Biochemist: Which surface does this binder cover? The target is UPF0201 protein MJ1564 from Methanococcales, possibly one domain of it, and the binder is a 79-residue minibinder.

Target: MEVIIKAKVKPTEDKYKVKKAILNIFPKAKLTFIEKDNEFGEWEGKTKSVEKLKELLRSQSILDAARMVLEKGMTENATKFYLNKQAAYVGAVNFDIDTHGGIFVKILADENEDIMKIIKDIAPRTKGGVIINEDELEEEEEKEDSEEIKEGHKEENNLKIKVIDNSSGD

Starting binder: QNLEILLKNYLIPFKGNPSMQRIIIRLYNKFIKEYNKILEDSDDEDDDEVEKELKKAMKSFKYNASYVGSAYLFGKKSQ

Folding the sequences together gives this model.
């Protein structure tokens, strides 16, 4: 797994404060400042660690929101999302960004890795604020579906008037 | 839409800074007044047009709050 990070720095912004915002979420990131046009710049870097991000998602109780964001940004072997720069500056995770830009994050699975397993590790689903076992829950749903075999009826196509006919026999 | 969570998220960077919190709250209150006025005036309007107006008002709040916050948090110190 590798994490790619980019954050634009506007001419009015102190580049070292933007760097601090990135490092608050990815403290092991190796960052290089790259000049763009007209004094605009961009921090770019990489890390292999998401441990601080995982810690913050749990302590802020935003795992379900993070899961939705990570799944929305998912491709075959990566997920992409943004972090709010202002929240990051004070050590908080917030996925809500504006036209001023944010911290771009791309999490890239290695050849032998499954991006969905990485997403589930970073942001597991919860019920009532408690992390659940998604593999075990999937197995239970498969068993319930096979035990709930209904004789050729369906609940969702009941657009028809409630007329009793002999084929449903209810 | 959880508008209280929206405000909370935009106040997080200014914990311990009452002056900045008051500015963000003032922007939020202006947004809430506009939001409520759109809902109040919408009895005769199309639902799609109402949603578009609500999203526009929210985007304006996010832009203005982020603008003042960026200047405070990331501004260059000239002293």
């Amino acid at each position: 797994m590798e994490v790619i990070i980019k954050a634009k720095v506007k001419p009015t912004e102190d580049k070292y404060k933007v760097k601090k915002a990135i490092l608050n979420i990815f403290p092991k990131a190796k960052l290089t400042f790259i000049e763009k046009d007209n004094e605009f710049g961009e921090w770019e870097g990489k890390t292999k660690s998401v441990e601080k991000l995982k810690e913050l998602l749990r302590s802020q109780s935003i795992l379900d929101a993070a899961r939705m964001v990570l799944e929305k940004g998912m491709t075959e072997n990566a997920t992409k999302f943004y972090l709010n720069k202002q929240a990051a500056y004070v050590g908080a995770v917030n996925f809500d960004i504006d036209t001023h830009g944010g911290i771009f994050v791309k999490i890239l699975a290695d050849e032998n890795e499954d991006i969905m397993k990485i997403i589930k590790d970073i942001a597991p689903r919860t019920k009532g604020g408690v992390i659940i076992n998604e593999d075990e829950l999937e197995e239970e749903e498969e068993k319930e579906d096979s035990e709930e075999i209904k004789e050729g009826h369906k609940e969702e196509n009941n657009l028809k008037i409630k007329v009793i006919d002999n084929s449903s026999g209810d | 839409q959880n508008l209280e969570i929206l405000l909370k998220n935009y106040l997080i960077p200014f914990k311990g800074n009452p002056s900045m919190q008051r500015i963000i709250i003032r922007l939020y209150n202006k947004f809430i007044k506009e939001y409520n006025k759109i809902l109040e005036d919408s009895d005769d309007e199309d639902d799609d047009e109402v949603e578009k107006e609500l999203k526009k008002a929210m985007k304006s709040f996010k832009y203005n709050a982020s603008y003042v916050g960026s200047a405070y948090l990331f501004g260059k110190k000239s002293q």

Structural biologist: It covers target helices containing K17, V18, A21, K85, Q86 and Y89, plus acidic loops around E13 and D96. The binder mainly uses its third helix and the following loop. All structures and outcomes here are computed predictions, and none is measured.

Biochemist: If the F74A variant were built, would it beat the starting binder?

Structural biologist: Probably not; it is predicted to fall short. Binder F74, on the third helix, nestles among target E13, K17, V18, A21, K85, Q86 and Y89, and shares a backbone hydrogen bond with D14. With alanine, the binder cannot be placed reliably. A methyl group presumably leaves that pocket underfilled.

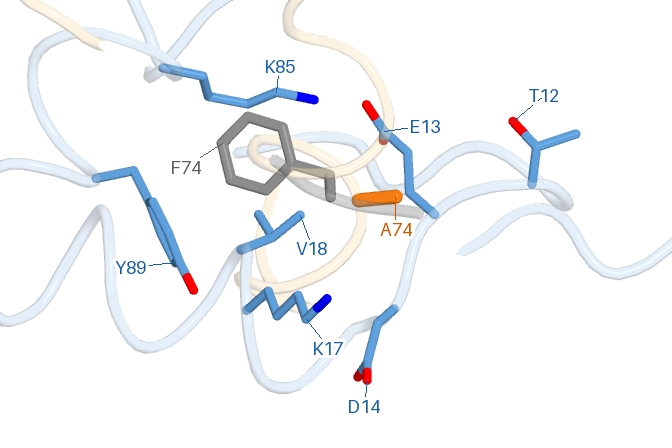
F74A is overlaid on the earlier pose, with the old side chain gray, the new one orange, and target residues including K17, V18 and Y89 blue. The close-ups each come from a single predicted structure, whose polar contacts are dashed; only those that persist from model to model count as bonds in the text.

Biochemist: Does S66Q weaken or strengthen the association?

Structural biologist: Neither, in the prediction. Binder S66, on the third helix, hydrogen-bonds to target D98 and, through its backbone, Q86. Glutamine keeps the Q86 bond and trades the D98 bond for ones to T99 and the backbone of I97 and T99. Binder Y10 gains a bond to target D96, while binder N9 leaves target N94. The changes seem to cancel, and serine stays.

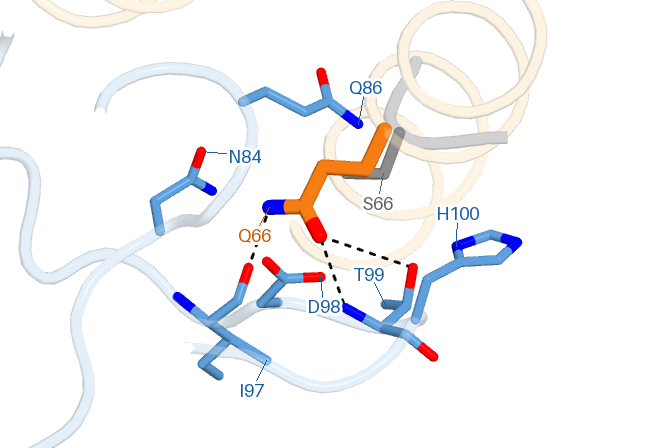
S66Q is shown with target Q86, I97, D98 and T99.

Biochemist: Does Y10L+F74Y make it a weaker binder?

Structural biologist: Yes, weaker by prediction, with an uncertain binding arrangement. Binder Y10, on the first helix, only grazes target D96. The hydroxyl added at binder position 74 could crowd the pocket, but I cannot separate the two mutations.

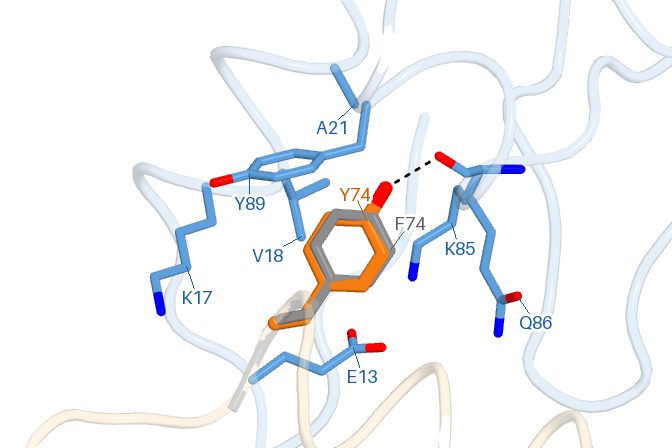
F74Y is shown with target K17, V18, A21 and Y89.

Biochemist: Would K62S+Y63H outdo the starting binder?

Structural biologist: Most likely, yes; it is predicted to bind better. On the binder's third helix, K62 gives up a salt bridge with target D96, leaving a serine that brushes D96, I97 and D98. Binder Y63 rests against target H100, whereas histidine hydrogen-bonds to D98. Binder Y10 also settles against target D96. Smaller polar residues may fit this acidic loop better, though neither earns the credit alone. The pair becomes the current lead.

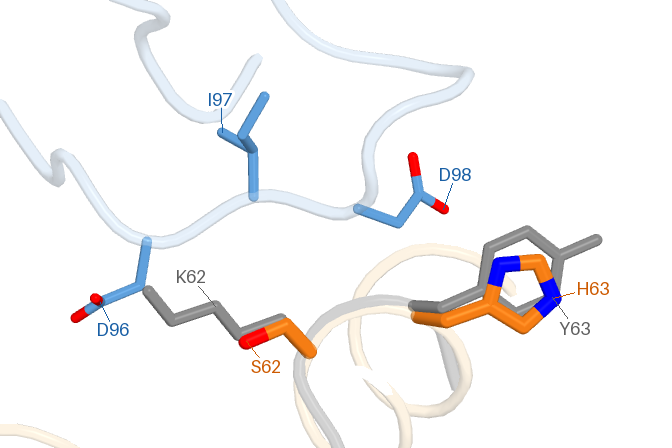
K62S+Y63H is shown with target D96, I97 and D98, the old binder overlaid on the new pose.

Biochemist: Which way does N29V move the association?

Structural biologist: It is predicted to weaken it. Binder N29, on the second helix, has no lasting target contact, yet the variant's placement is unreliable. The contacts don't explain this, though valine generally suits helices poorly.

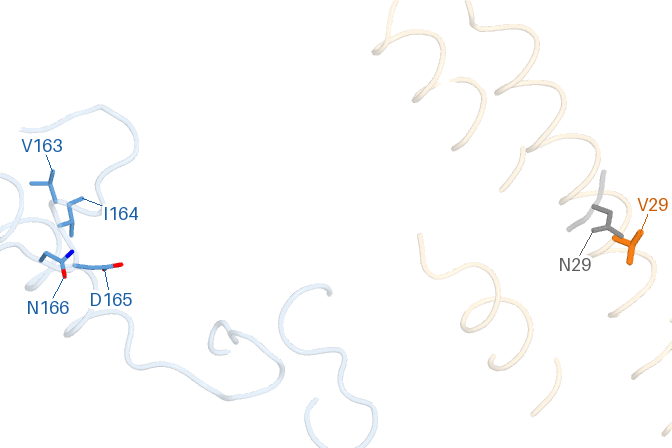
N29V is shown with target V163 through N166.

Biochemist: Is binding weaker with S19L+K77Y?

Structural biologist: Yes, far weaker in the prediction, with no dependable arrangement. Neither binder S19, on the second helix, nor K77, in the last loop, holds the target steadily, so the contacts offer no reason.

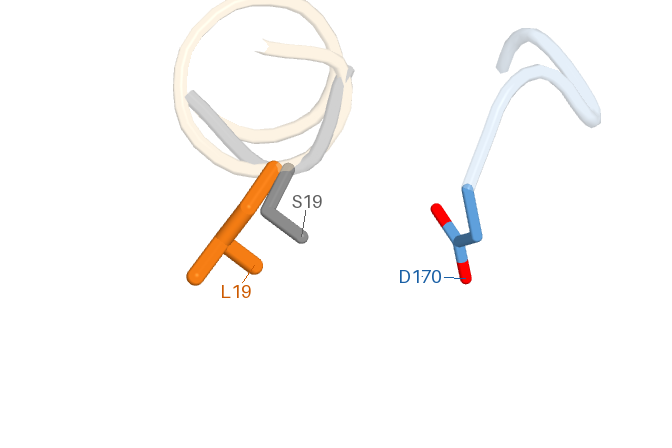
S19L is overlaid on the earlier pose beside target D170.

Biochemist: Would an H63Y+G69A variant beat the current lead?

Structural biologist: Probably not; it is predicted to fall far short, and its position is unresolved. It replaces the binder histidine that bonds to target D98 and adds a methyl at third-helix G69, which skims target Q86. A lost bond or crowding could each be responsible.

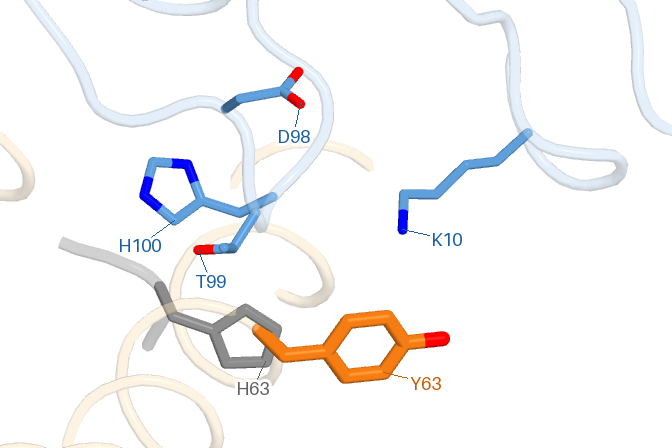
H63Y is shown with target K10, D98, T99 and H100.

Biochemist: Does G75S loosen or tighten the association?

Structural biologist: It is expected to loosen it. Binder position 75, in the last loop, keeps its backbone bond to target K17, but binder S70 loses its hydrogen bond to target E13. That comes despite a backbone bond gained between binder K76 and target T12, and new contacts from binder L7 and I32 to target I164 and V163. Glycine may permit a turn that serine strains.

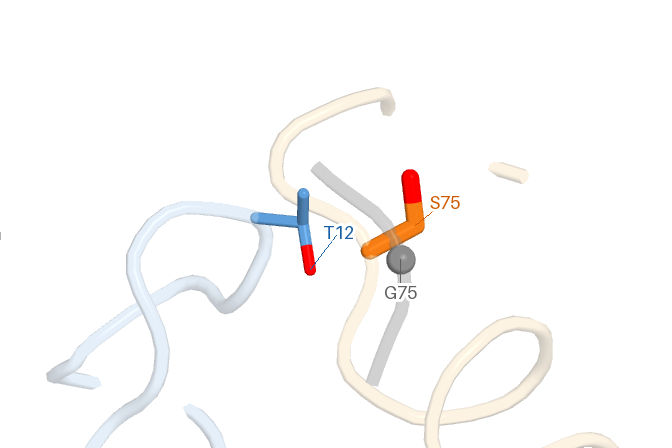
G75S is shown with target T12.

Biochemist: Does K76Y weaken the binder?

Structural biologist: Yes, its predicted binding is weaker. Binder K76 hydrogen-bonds to the backbone of target P11 and lies along T12, E13 and D14. Tyrosine leaves the docking uncertain. A flexible, positive side chain plausibly suits this acidic loop better than a neutral ring.

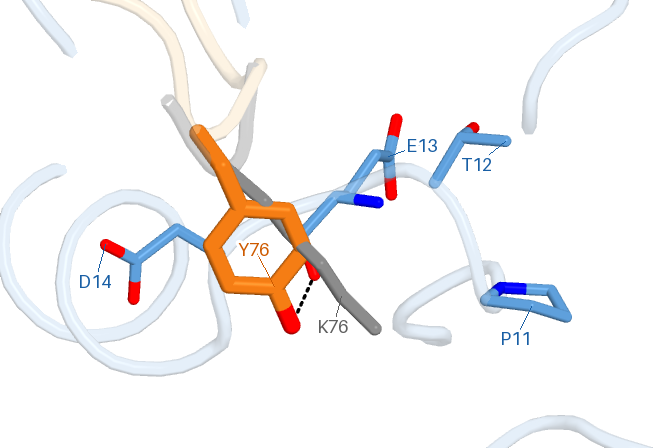
K76Y is shown with target P11, T12, E13 and D14.

Biochemist: If built, would R26Q surpass the current lead?

Structural biologist: Probably not; it is computed to bind less well, without a trustworthy placement. Binder R26 sits on the second helix and makes no persistent target contact, so the cause is unclear.

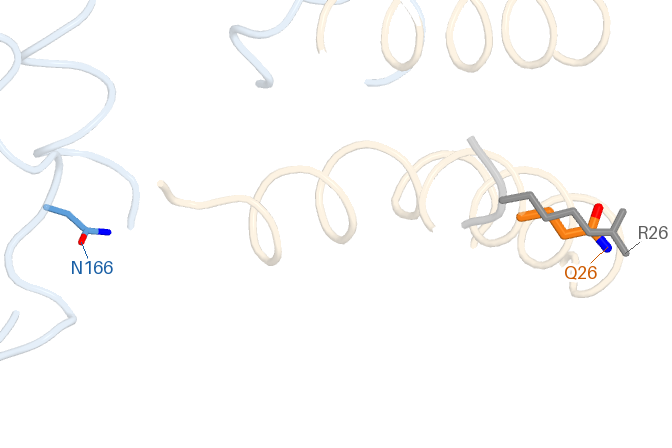
R26Q is shown with target N166.

Biochemist: Does S66L strengthen or weaken the association?

Structural biologist: It greatly weakens the predicted association, and the binding geometry becomes doubtful. In the current lead, binder S66 hydrogen-bonds to target N84 and, through its backbone, Q86. Leucine's side chain cannot hydrogen-bond, so it probably leaves polar neighbours unsatisfied, a problem glutamine would avoid.

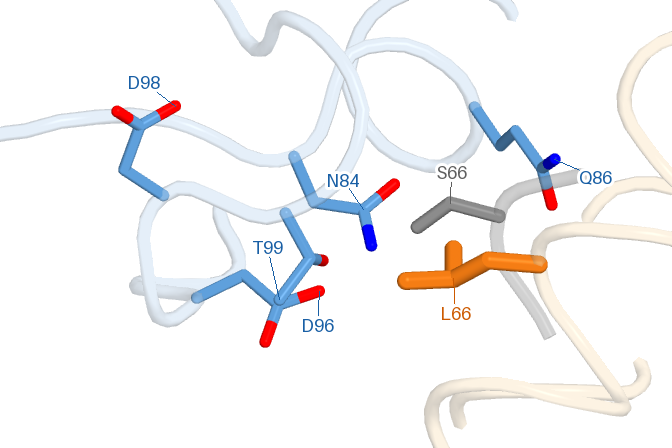
S66L is shown with target N84, Q86, D96 and D98.

Biochemist: Does L3F+I25L make binding weaker?

Structural biologist: Yes, the prediction is weaker and the placement unsure. These residues, on the binder's first and second helices, lack steady target contacts. Its own packing might change, but the interface gives no explanation.

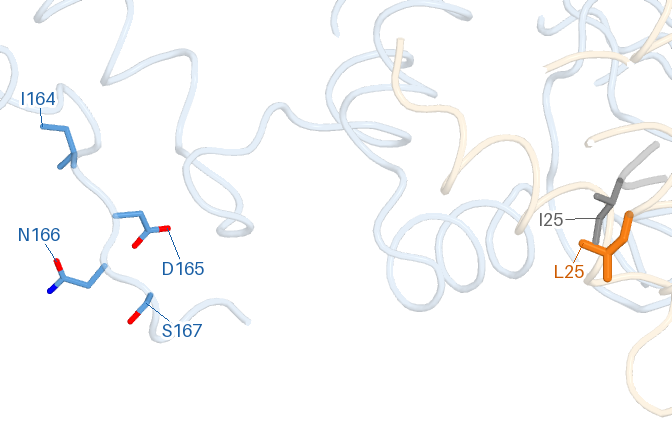
I25L is shown with target I164 through S167.

Biochemist: Would Y10K+F74R bind better than the current lead?

Structural biologist: Probably not; it is predicted to be far worse, with no reliable arrangement. Binder Y10 now leans on target D96 and hydrogen-bonds to its backbone, while F74 fills the pocket. Both rings are replaced by positive side chains. Arginine near target K17 and K85 looks unfavorable, but either mutation could contribute.

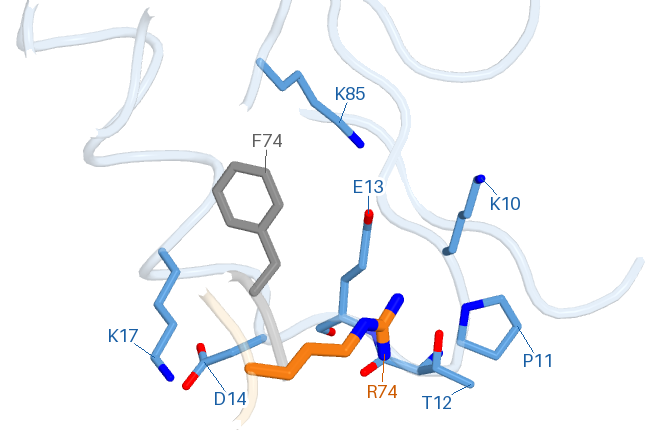
F74R is overlaid on the earlier pose with target E13, D14, K17 and K85.

Biochemist: What does S66N do to the association?

Structural biologist: It greatly strengthens it in the prediction. Like serine, binder N66 bonds to target N84 and Q86, but it adds a hydrogen bond to D96 and sits snugly against Q86. Binder S62 also bonds to target D96. Binder Y10 trades packing on target D96 for bonds to that residue and the I97 backbone, while binder P13 loses target V90.

Asparagine's short amide seems to have the right reach. Leucine lacks the polarity, and the longer glutamine finds other partners, although it is compared in the starting binder. S66N joins the current lead.

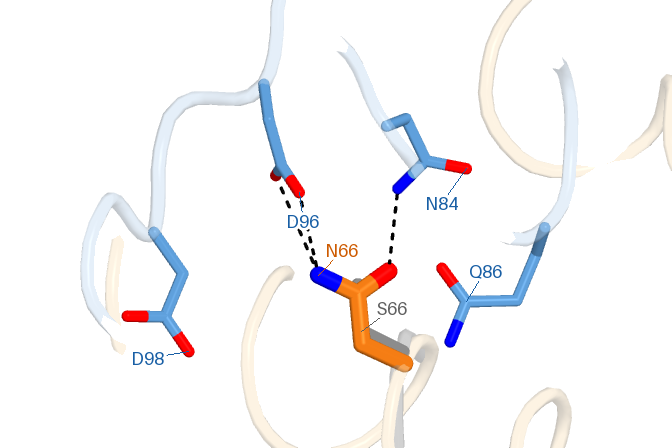
S66N is shown with target N84, Q86, D96 and D98.

Biochemist: Does Y67E make this a weaker binder?

Structural biologist: No, a stronger one, as modelled. Binder Y67, on the third helix, touches target H100 in the starting design but has no stable partner in the current lead. Glutamate forms a salt bridge with target K10, and binder H63 gains close contact with target D98. The charge pairing probably explains the gain, and the mutation is kept.

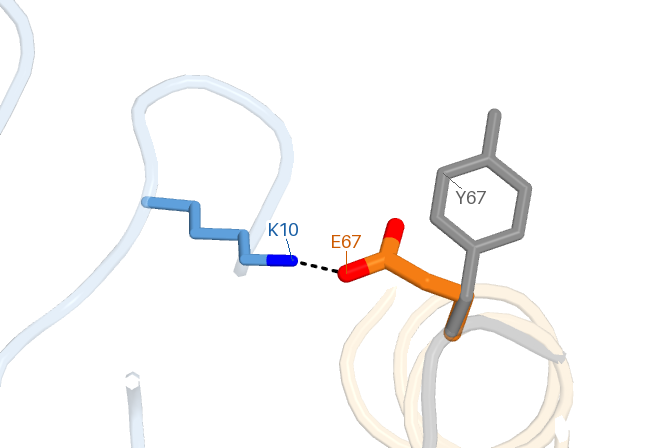
Y67E is shown with target K10, the old binder overlaid on the new pose.

Biochemist: Which design comes out best overall?

Structural biologist: The one carrying K62S+Y63H+S66N+Y67E. It is predicted to bind far better than the start, with a confidently modelled interface.

Final binder: QNLEILLKNYLIPFKGNPSMQRIIIRLYNKFIKEYNKILEDSDDEDDDEVEKELKKAMKSFSHNANEVGSAYLFGKKSQ

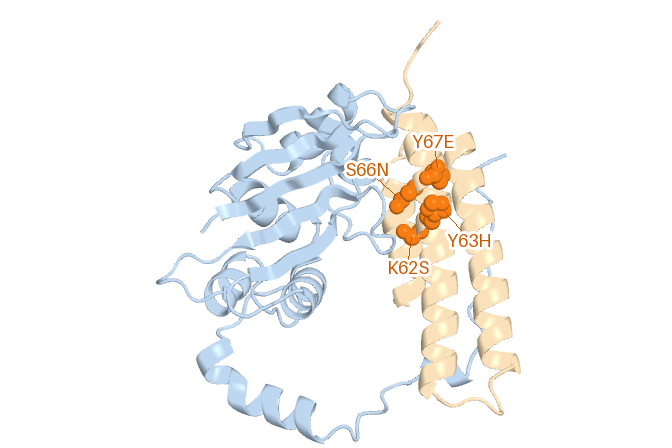
The final complex shows the target pale blue, the binder pale orange, and side chains that differ from the start as orange spheres.

Biochemist: So what does this target want from a binder?

Structural biologist: The predictions favor phenylalanine at binder position 74, in the pocket lined by target K17, V18, A21 and Y89. After it, they favor glycine at 75 and lysine at 76, following the target loop from P11 to D14.

Along the binder's third helix, they favor compact polar side chains: above all asparagine at 66, linking target N84, Q86 and D96, with serine at 62 and histidine at 63 as a pair facing D96 and D98. Glutamate at binder position 67 complements target K10. Binder Y10 and S70 add hydrogen bonds, though neither is changed on its own.

They argue against shrinking binder F74, putting leucine at 66, or swapping G75 for serine or K76 for tyrosine. Nor can binder positions without target contacts be assumed free to change, since every variant aimed only at those is predicted to bind less well.